User: What is the target, and where does the binder sit on it?

Target: MKILVAFYSKTGRTKKVANMIAAHLNADIEEISEIKNRGGKIGSFFSAGKDALLKKTSEIKKTAKDPSDYDVVVIGSPTWVGNICPAIRTYLKENKFKKVAFFITHGGGPGKILSEMEKLGGKPIATLEVRDKKVEDKNSKENIEKFCEKINLIRI

Starting binder: MLEYLPMYIRQFLEMGPELDEEFEIGLNFVRDIAREYFKRTYGIENYTEEMLLSQPNLREAYNLILEGRERARRRRQ

Folding the sequences together gives this model.
């Protein structure tokens, strides 16, 4: 079974979770990159938040890995203003997946991001929520393991 | 739309803005979100400040920025 972990990360927190998942699943990994230069630190913060709130897509760089080559694609997004980040919205809209699983990072609550990801990418075989400040906590690591075990159960 | 707005503004404040123009970017963001909220919810193109402040999450987000700006101004004195 071939597994890909595809994610976007601004501050590195979503990247940490993605790396843990890929290690547990022995999966390929790809970081999704925006083409758009959003300007300075504060300007880019609010530009990204506005796009996320308005449910806009953002153009992404060509990916090195084709998700159609994988049996399961695990897709990770930070939560911006309660929504999918624009780059992952693009990735979900531009690709078709055999099976998907989703994970998110959030600061104060997941919002409706998982239901939005399901609308775009299909019904997930597993989902995971991780609080930004708790990524390295023992409880978060246990939840990551359970998420990965769920995905591994379809290996037959 | 408005549920996570105050938390997003708190994240902005954690970035450590100092200059009045940096806080103005945040105020304009809240105004843009208010415009979309009133347009989508009530069909209103031109909301008033009173209308903005009537919505708890918009009011909280707006006031958080004003309070952050005041704290930054005091540190510069």
């Amino acid at each position: 079974m071939k597994i890909l972990v595809a994610f976007y990360s601004k501050t590195g927190r979503t990247k940490k979770v993605a790396n843990m998942i890929a290690a547990h699943l022995n999966a390929d990994i790809e970081e999704i990159s925006e083409i758009k230069n959003r300007g300075g630190k504060i300007g880019s913060f609010f530009s990204a938040g506005k796009d996320a709130l308005l449910k806009k897509t953002s153009e992404i760089k060509k990916t090195a890995k084709d998700p159609s080559d994988y049996d399961v694609v695990v897709i990770g997004s930070p939560t911006w203003v309660g929504n999918i980040c624009p780059a992952i919205r693009t990735y979900l809209k531009e690709n078709k997946f055999k099976k998907v699983a989703f994970f998110i990072t959030h600061g104060g609550g997941p919002g409706k991001i998982l239901s939005e990801m399901e609308k775009l990418g299909g019904k997930p075989i597993a989902t995971l929520e991780v609080r930004d400040k708790k990524v390295e906590d023992k409880n978060s690591k246990e939840n990551i393991e359970k998420f990965c075990e769920k995905i591994n159960l379809i290996r037959i | 739309m408005l549920e996570y707005l105050p938390m997003y503004i708190r994240q902005f404040l954690e970035m450590g803005p100092e200059l009045d123009e940096e806080f103005e970017i945040g105020l304009n963001f809240v105004r843009d979100i208010a415009r979309e909220y009133f347009k989508r919810t009530y069909g209103i193109e031109n909301y008033t400040e009173e209308m903005l402040l009537s919505q708890p999450n918009l009011r909280e987000a707006y006031n958080l920025i004003l309070e952050g700006r005041e704290r930054a101004r005091r540190r510069r004195q």

Expert: The target is a flavodoxin-like domain-containing protein, possibly just one domain of it. Its site includes a helical stretch bearing Ile42, Phe45, Phe46, Lys50 and Leu53, beside loops that carry Trp80, Val81, several glycines, Asp132 and Lys133. The binder is a 77-residue minibinder that meets this surface mainly with its first two helices.

Every structure and outcome here is a computed prediction, with no experimental measurement behind it. Each design is compared with the template, meaning the best design so far.

User: What does I25M do to the starting binder?

Expert: Predicted affinity is essentially unchanged, so the template stays. In the binder's second helix, Ile25 rests against the target's Ile42 and Phe46, and the more flexible methionine covers the same hydrophobic pair. Elsewhere, binder Ile33 picks up target Lys50, while binder Met1, Tyr4 and Tyr8 give up some packing.

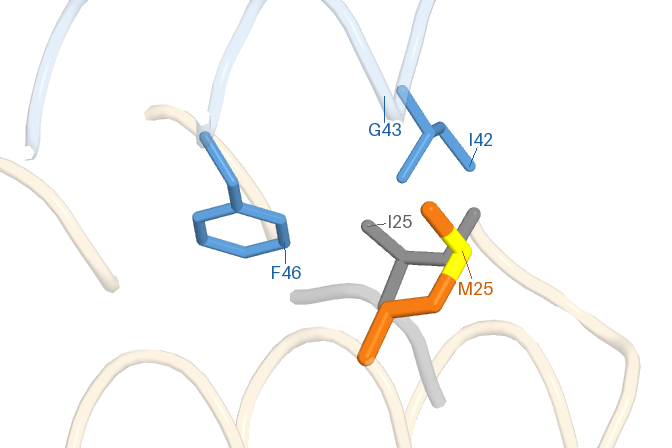
The I25M swap near target Ile42, Gly43 and Phe46, with the old side chain in gray, the new one in orange and target residues in blue. In every panel, a dashed line is a polar contact in that particular model; only those that persist from model to model count as bonds in the text.

User: How about M1F with F29M?

Expert: The pair is predicted to bind more weakly and is not kept. Met1, at the binder's tip, originally touches target Leu53, while Phe29 in the second helix lies across target Phe46, Gly49 and Lys50. The new design cannot be placed on the target reliably, so there are no new contacts to interpret. Losing the flat ring at position 29 may matter, but neither swap is isolated.

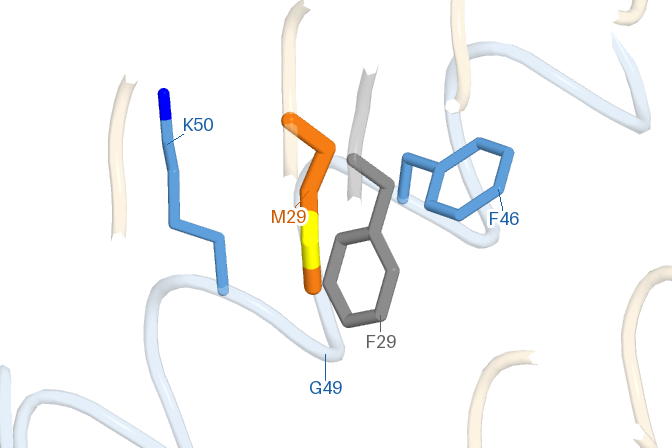
The F29M swap with target Phe46, Gly49 and Lys50.

User: And D32T?

Expert: It is predicted to be tolerated, with no real gain, and the template stands. Asp32, in the second helix, both leans on target Lys50 and forms a salt bridge with it. Threonine keeps the packing without the charge, which suggests the salt bridge is dispensable in this setting.

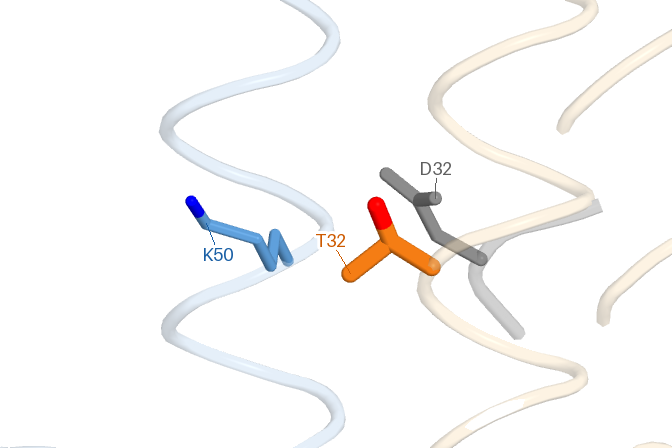
The D32T swap beside target Lys50.

User: What happens with F12I?

Expert: This gives a large predicted gain and becomes the template. Phe12, in the first helix, contacts the target's Ile42, Phe45 and Phe46. The smaller isoleucine keeps both phenylalanines and lets go of Ile42.

Around it, binder Tyr8 trades target Phe46 for Trp80, binder Glu14 forms a salt bridge with target Lys133, and binder Pro17 reaches Ile42, while Gln11 and Met15 lose some packing. A plausible reading is that a compact side chain lets the whole helix settle better against the site.

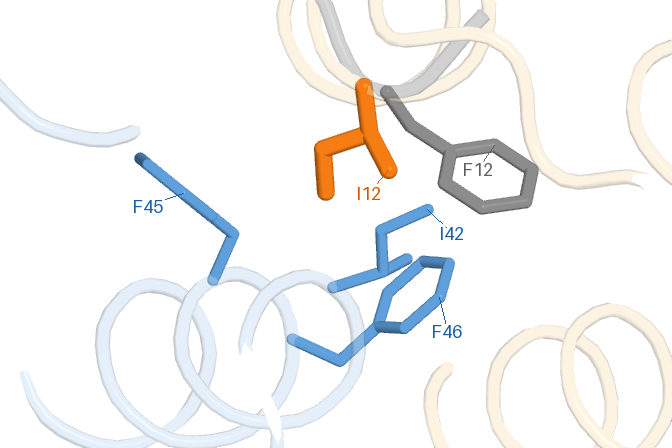
The F12I swap among target Ile42, Phe45 and Phe46.

User: On that template, what does Q11W do?

Expert: Predicted binding holds level, and the swap is not adopted. Gln11, in the first helix, only grazes target Gly107. Tryptophan lies against target Phe45 and Gly107 and forms a hydrogen bond to Asp132. An indole suits a spot offering both an aromatic neighbor and a carboxylate, yet the added contacts bring no clear benefit.

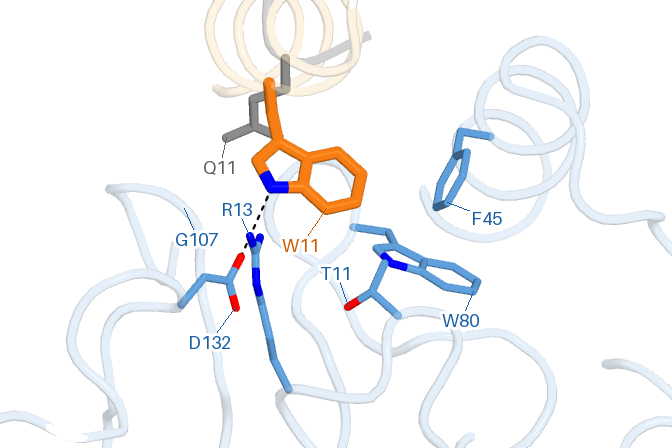
The Q11W swap with nearby target residues, including Phe45, Trp80, Gly107 and Asp132.

User: What about P17I?

Expert: It is computed to be neutral, leaving the template as it is. Pro17 sits in the loop between the binder's first two helices and touches target Ile42. Isoleucine supplies a similar nonpolar contact with the same partner.

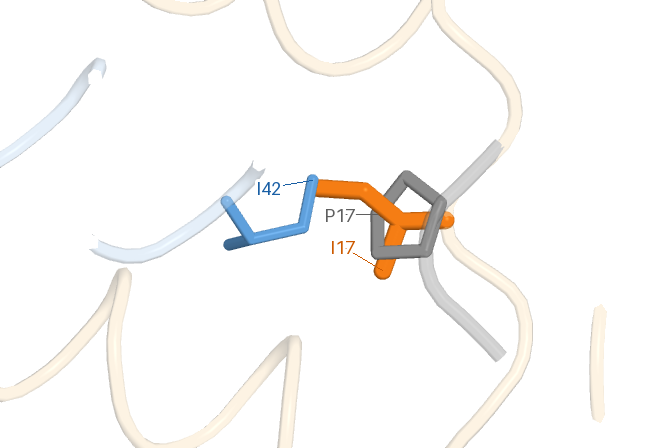
The P17I swap next to target Ile42.

User: And E22T?

Expert: Again there is no appreciable predicted change, and the template is retained. Glu22, early in the second helix, only brushes target Ile42 and Phe46. Threonine is just as loosely engaged with these and with Gly43, so neither length nor charge seems to count for much here.

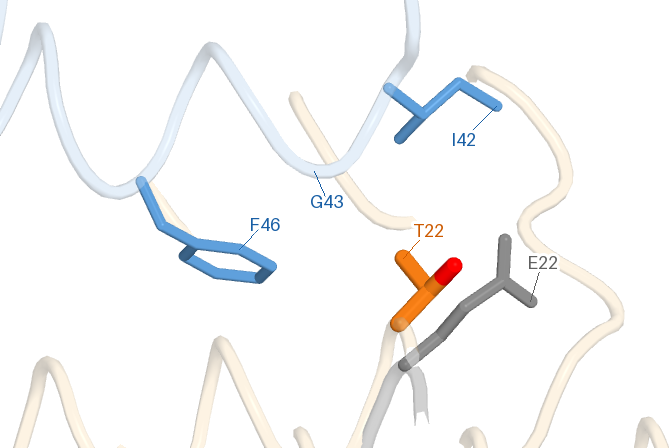
The E22T swap near target Ile42, Gly43 and Phe46.

User: What does I25M do now that Ile12 is in place?

Expert: Predicted affinity increases, and this design becomes the template. Both side chains at position 25 contact target Phe46, so the visible differences lie elsewhere. Binder Ile12 and Glu22 now rest on target Ile42, although binder Tyr8 loses its hydrogen bond to the Gly49 backbone and binder Ile9 leaves Phe46.

The same swap is neutral alongside Phe12. Methionine's flexibility may pay off only once the neighboring ring has been replaced by something smaller.

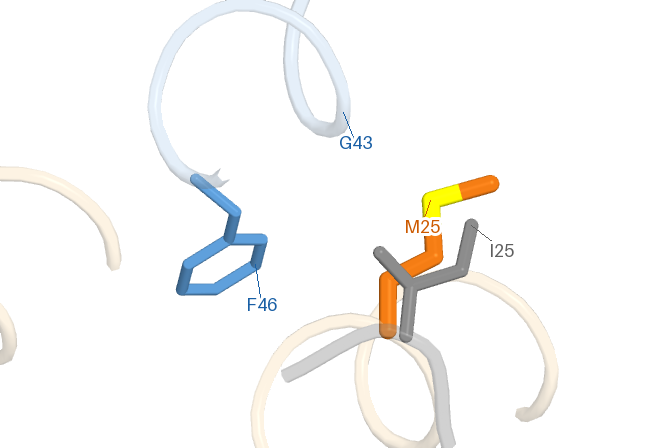
The I25M swap with target Gly43 and Phe46.

User: How does M25L with F29L fare?

Expert: It brings a large predicted loss, so Met25 and Phe29 stay. Leu25 only skims target Gly43 and Phe46, where methionine sits firmly against Phe46. Leu29 keeps Phe46 and Lys50 but no longer covers Gly49. Binder Ile9 regains Phe46, but Leu5, Tyr8 and Ile12 lose their respective contacts with target Val81, Trp80 and Ile42.

Leucine probably lacks the reach of methionine and the broad face of phenylalanine, though the loss cannot be divided between the swaps.

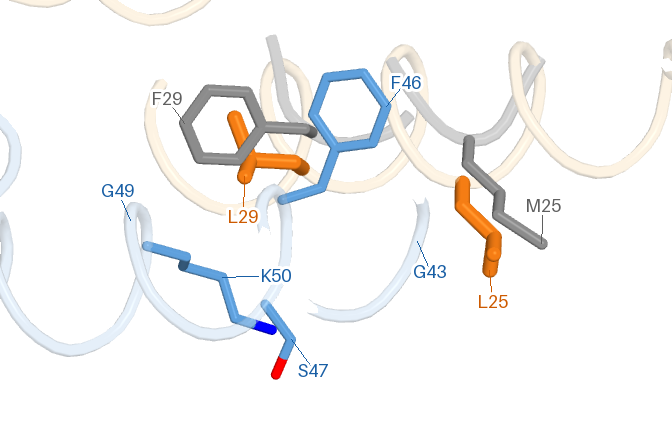
The F29L and M25L swaps with target Gly43, Phe46, Ser47, Gly49 and Lys50.

User: What if Q11W and P17I go in together?

Expert: The combination is predicted to be severely damaging and is dropped. Trp11 again meets target Phe45 and hydrogen bonds to Asp132, while Ile17 touches Phe45 as well as Ile42. Binder Leu19 reaches target Phe46, and binder Glu22 hydrogen bonds to the backbone of Ile42 and Gly43. Meanwhile, binder Tyr4, Leu5 and Met15 slip off target Gly109, Val81 and Ile42, respectively.

Each swap alone is neutral on the previous template. Two larger side chains converging on Phe45 might shift the binder, but the contacts don't clearly explain so large a drop.

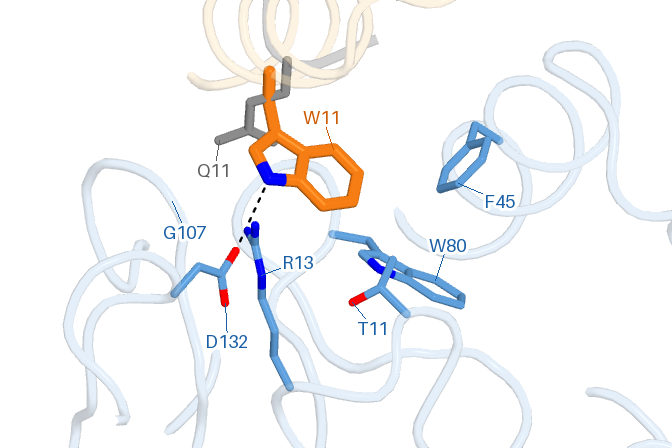
The Q11W swap with surrounding target residues, including Phe45, Trp80, Gly107 and Asp132.

User: And Q11W alone on the Met25 template?

Expert: The design is predicted to bind about as tightly as the template, which stays. Trp11 replaces the faint Gly107 contact with packing against target Phe45, this time without the bond to Asp132. Binder Tyr8 recovers its hydrogen bond to target Gly49 and Met25 reaches Gly43, while Tyr4, Leu5 and Ile12 lose some packing. The preceding loss therefore seems to need P17I, alone or in combination.

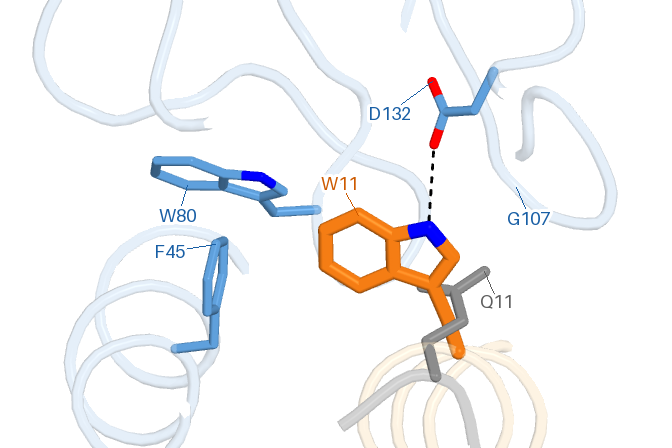
The Q11W swap near target Phe45, Trp80, Gly107 and Asp132.

User: What does L5I do?

Expert: Predicted affinity hardly moves, and the template is unchanged. Leu5, near the start of the first helix, touches target Val81, whereas isoleucine touches Leu53 instead. Binder Tyr4 also loses target Gly109. Exchanging one aliphatic partner for another looks like an even trade.

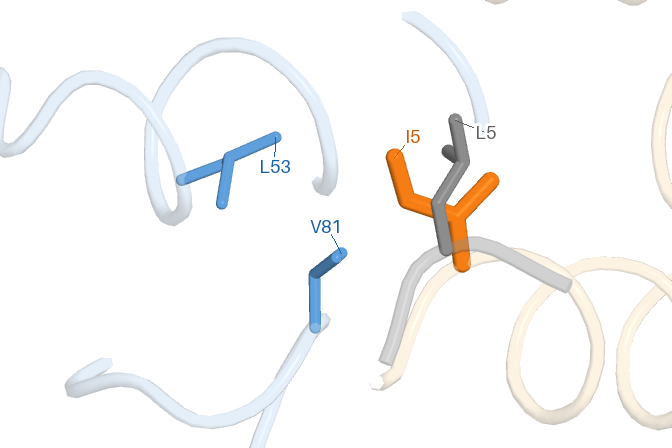
The L5I swap with target Leu53 and Val81.

User: How about D32N?

Expert: This is computed to be unfavorable, so Asp32 remains. Asparagine loses the salt bridge to target Lys50 and makes only glancing contact with it, and binder Leu5 comes away from target Val81. Threonine also lacks the charge, yet keeps the packing and is tolerated. Losing both interactions may be what hurts, although the two swaps are made on different templates.

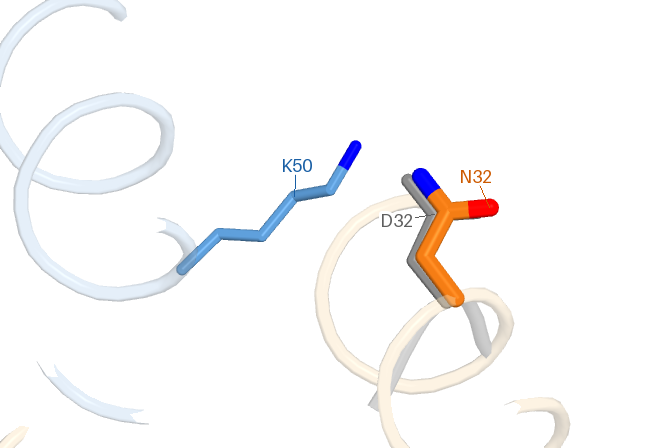
The D32N swap beside target Lys50.

User: And Y4W with F29W?

Expert: Predicted affinity decreases sharply, and neither swap is kept. In the template, first-helix Tyr4 nestles against target Val81, Gly82, Gly109 and Gly111, while Phe29 covers Phe46, Gly49 and Lys50. With both tryptophans, no dependable binding arrangement emerges. Glycine-rich surfaces let a ring approach the backbone closely and may leave little room for a larger one, but either swap could be responsible.

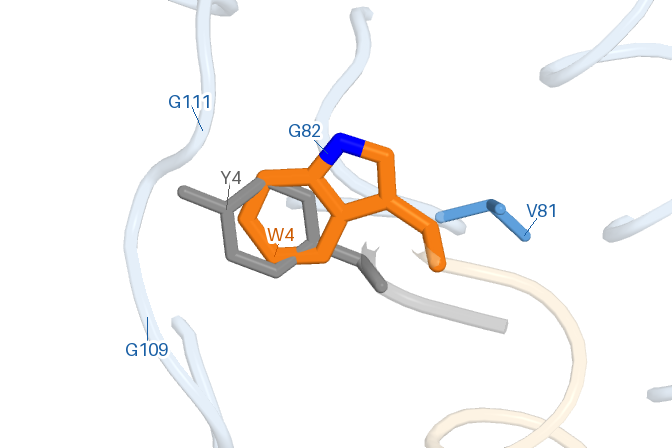
The Y4W swap with target Val81, Gly82, Gly109 and Gly111.

User: What does Q11R do?

Expert: It is predicted to be tolerated without improving on the template, and is not carried forward. Arginine makes fuller contact with target Gly107 than glutamine does and forms a salt bridge with Asp132. The charges are complementary, but the cost of desolvating them and ordering a long side chain may cancel the benefit.

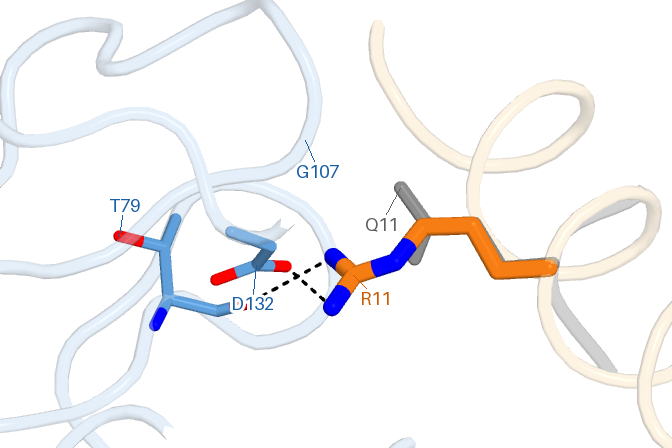
The Q11R swap near target Thr79, Gly107 and Asp132.

User: What about L5I together with Q11W?

Expert: The pair is predicted to bind more tightly and becomes the template. Ile5 meets target Leu53 in place of Val81, and Trp11 lies against Phe45 while hydrogen bonding to Asp132. Binder Tyr8 regains its bond to the target's Gly49 backbone, Ile9 contacts Phe46, and Met25 reaches Gly43. In exchange, binder Tyr4 leaves target Gly109, and Ile12 and Glu22 leave Ile42.

Each swap alone is neutral on the same template, so the gain belongs to the combination. Together they may seat the first helix in a way neither achieves separately.

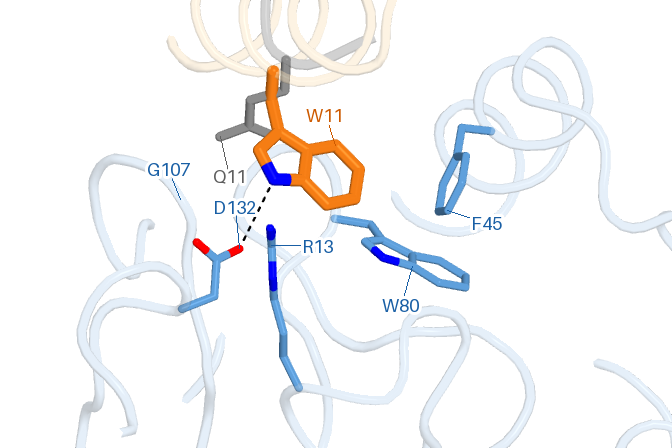
The Q11W swap with target Arg13, Phe45, Trp80, Gly107 and Asp132.

User: Which design is best overall?

Expert: That last one, which carries L5I, Q11W, F12I and I25M. It shows a large predicted gain over the start, and its interface is modelled with confidence.

Final binder: MLEYIPMYIRWILEMGPELDEEFEMGLNFVRDIAREYFKRTYGIENYTEEMLLSQPNLREAYNLILEGRERARRRRQ

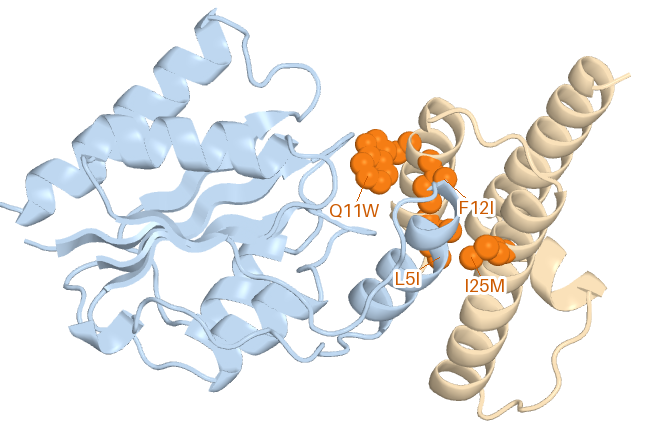
The whole final complex, with the target in pale blue, the binder in pale orange and the side chains that differ from the start as orange spheres.

User: So what does this target want from a binder?

Expert: The predictions favor close hydrophobic cover of target Phe45 and Phe46, with compact isoleucine at binder position 12 and, alongside it, flexible methionine at 25. Binder Tyr4 lies on the glycine-rich loops, Tyr8 combines packing with hydrogen bonds to the target's backbone, and Phe29 spans Phe46 to Lys50. Isoleucine at 5, facing target Leu53, and tryptophan at 11, between Phe45 and Asp132, are favored as a pair. Position 32 appears to need real contact with target Lys50, which aspartate provides along with a salt bridge.

The predictions argue against phenylalanine at 12, asparagine at 32, and isoleucine at 17 together with Trp11 and Met25. Phe29 is best left alone, since every design replacing it shows a predicted loss, although each also carries another swap. Extra contacts do not guarantee a predicted gain, and a swap that is neutral in one setting can help or harm in another.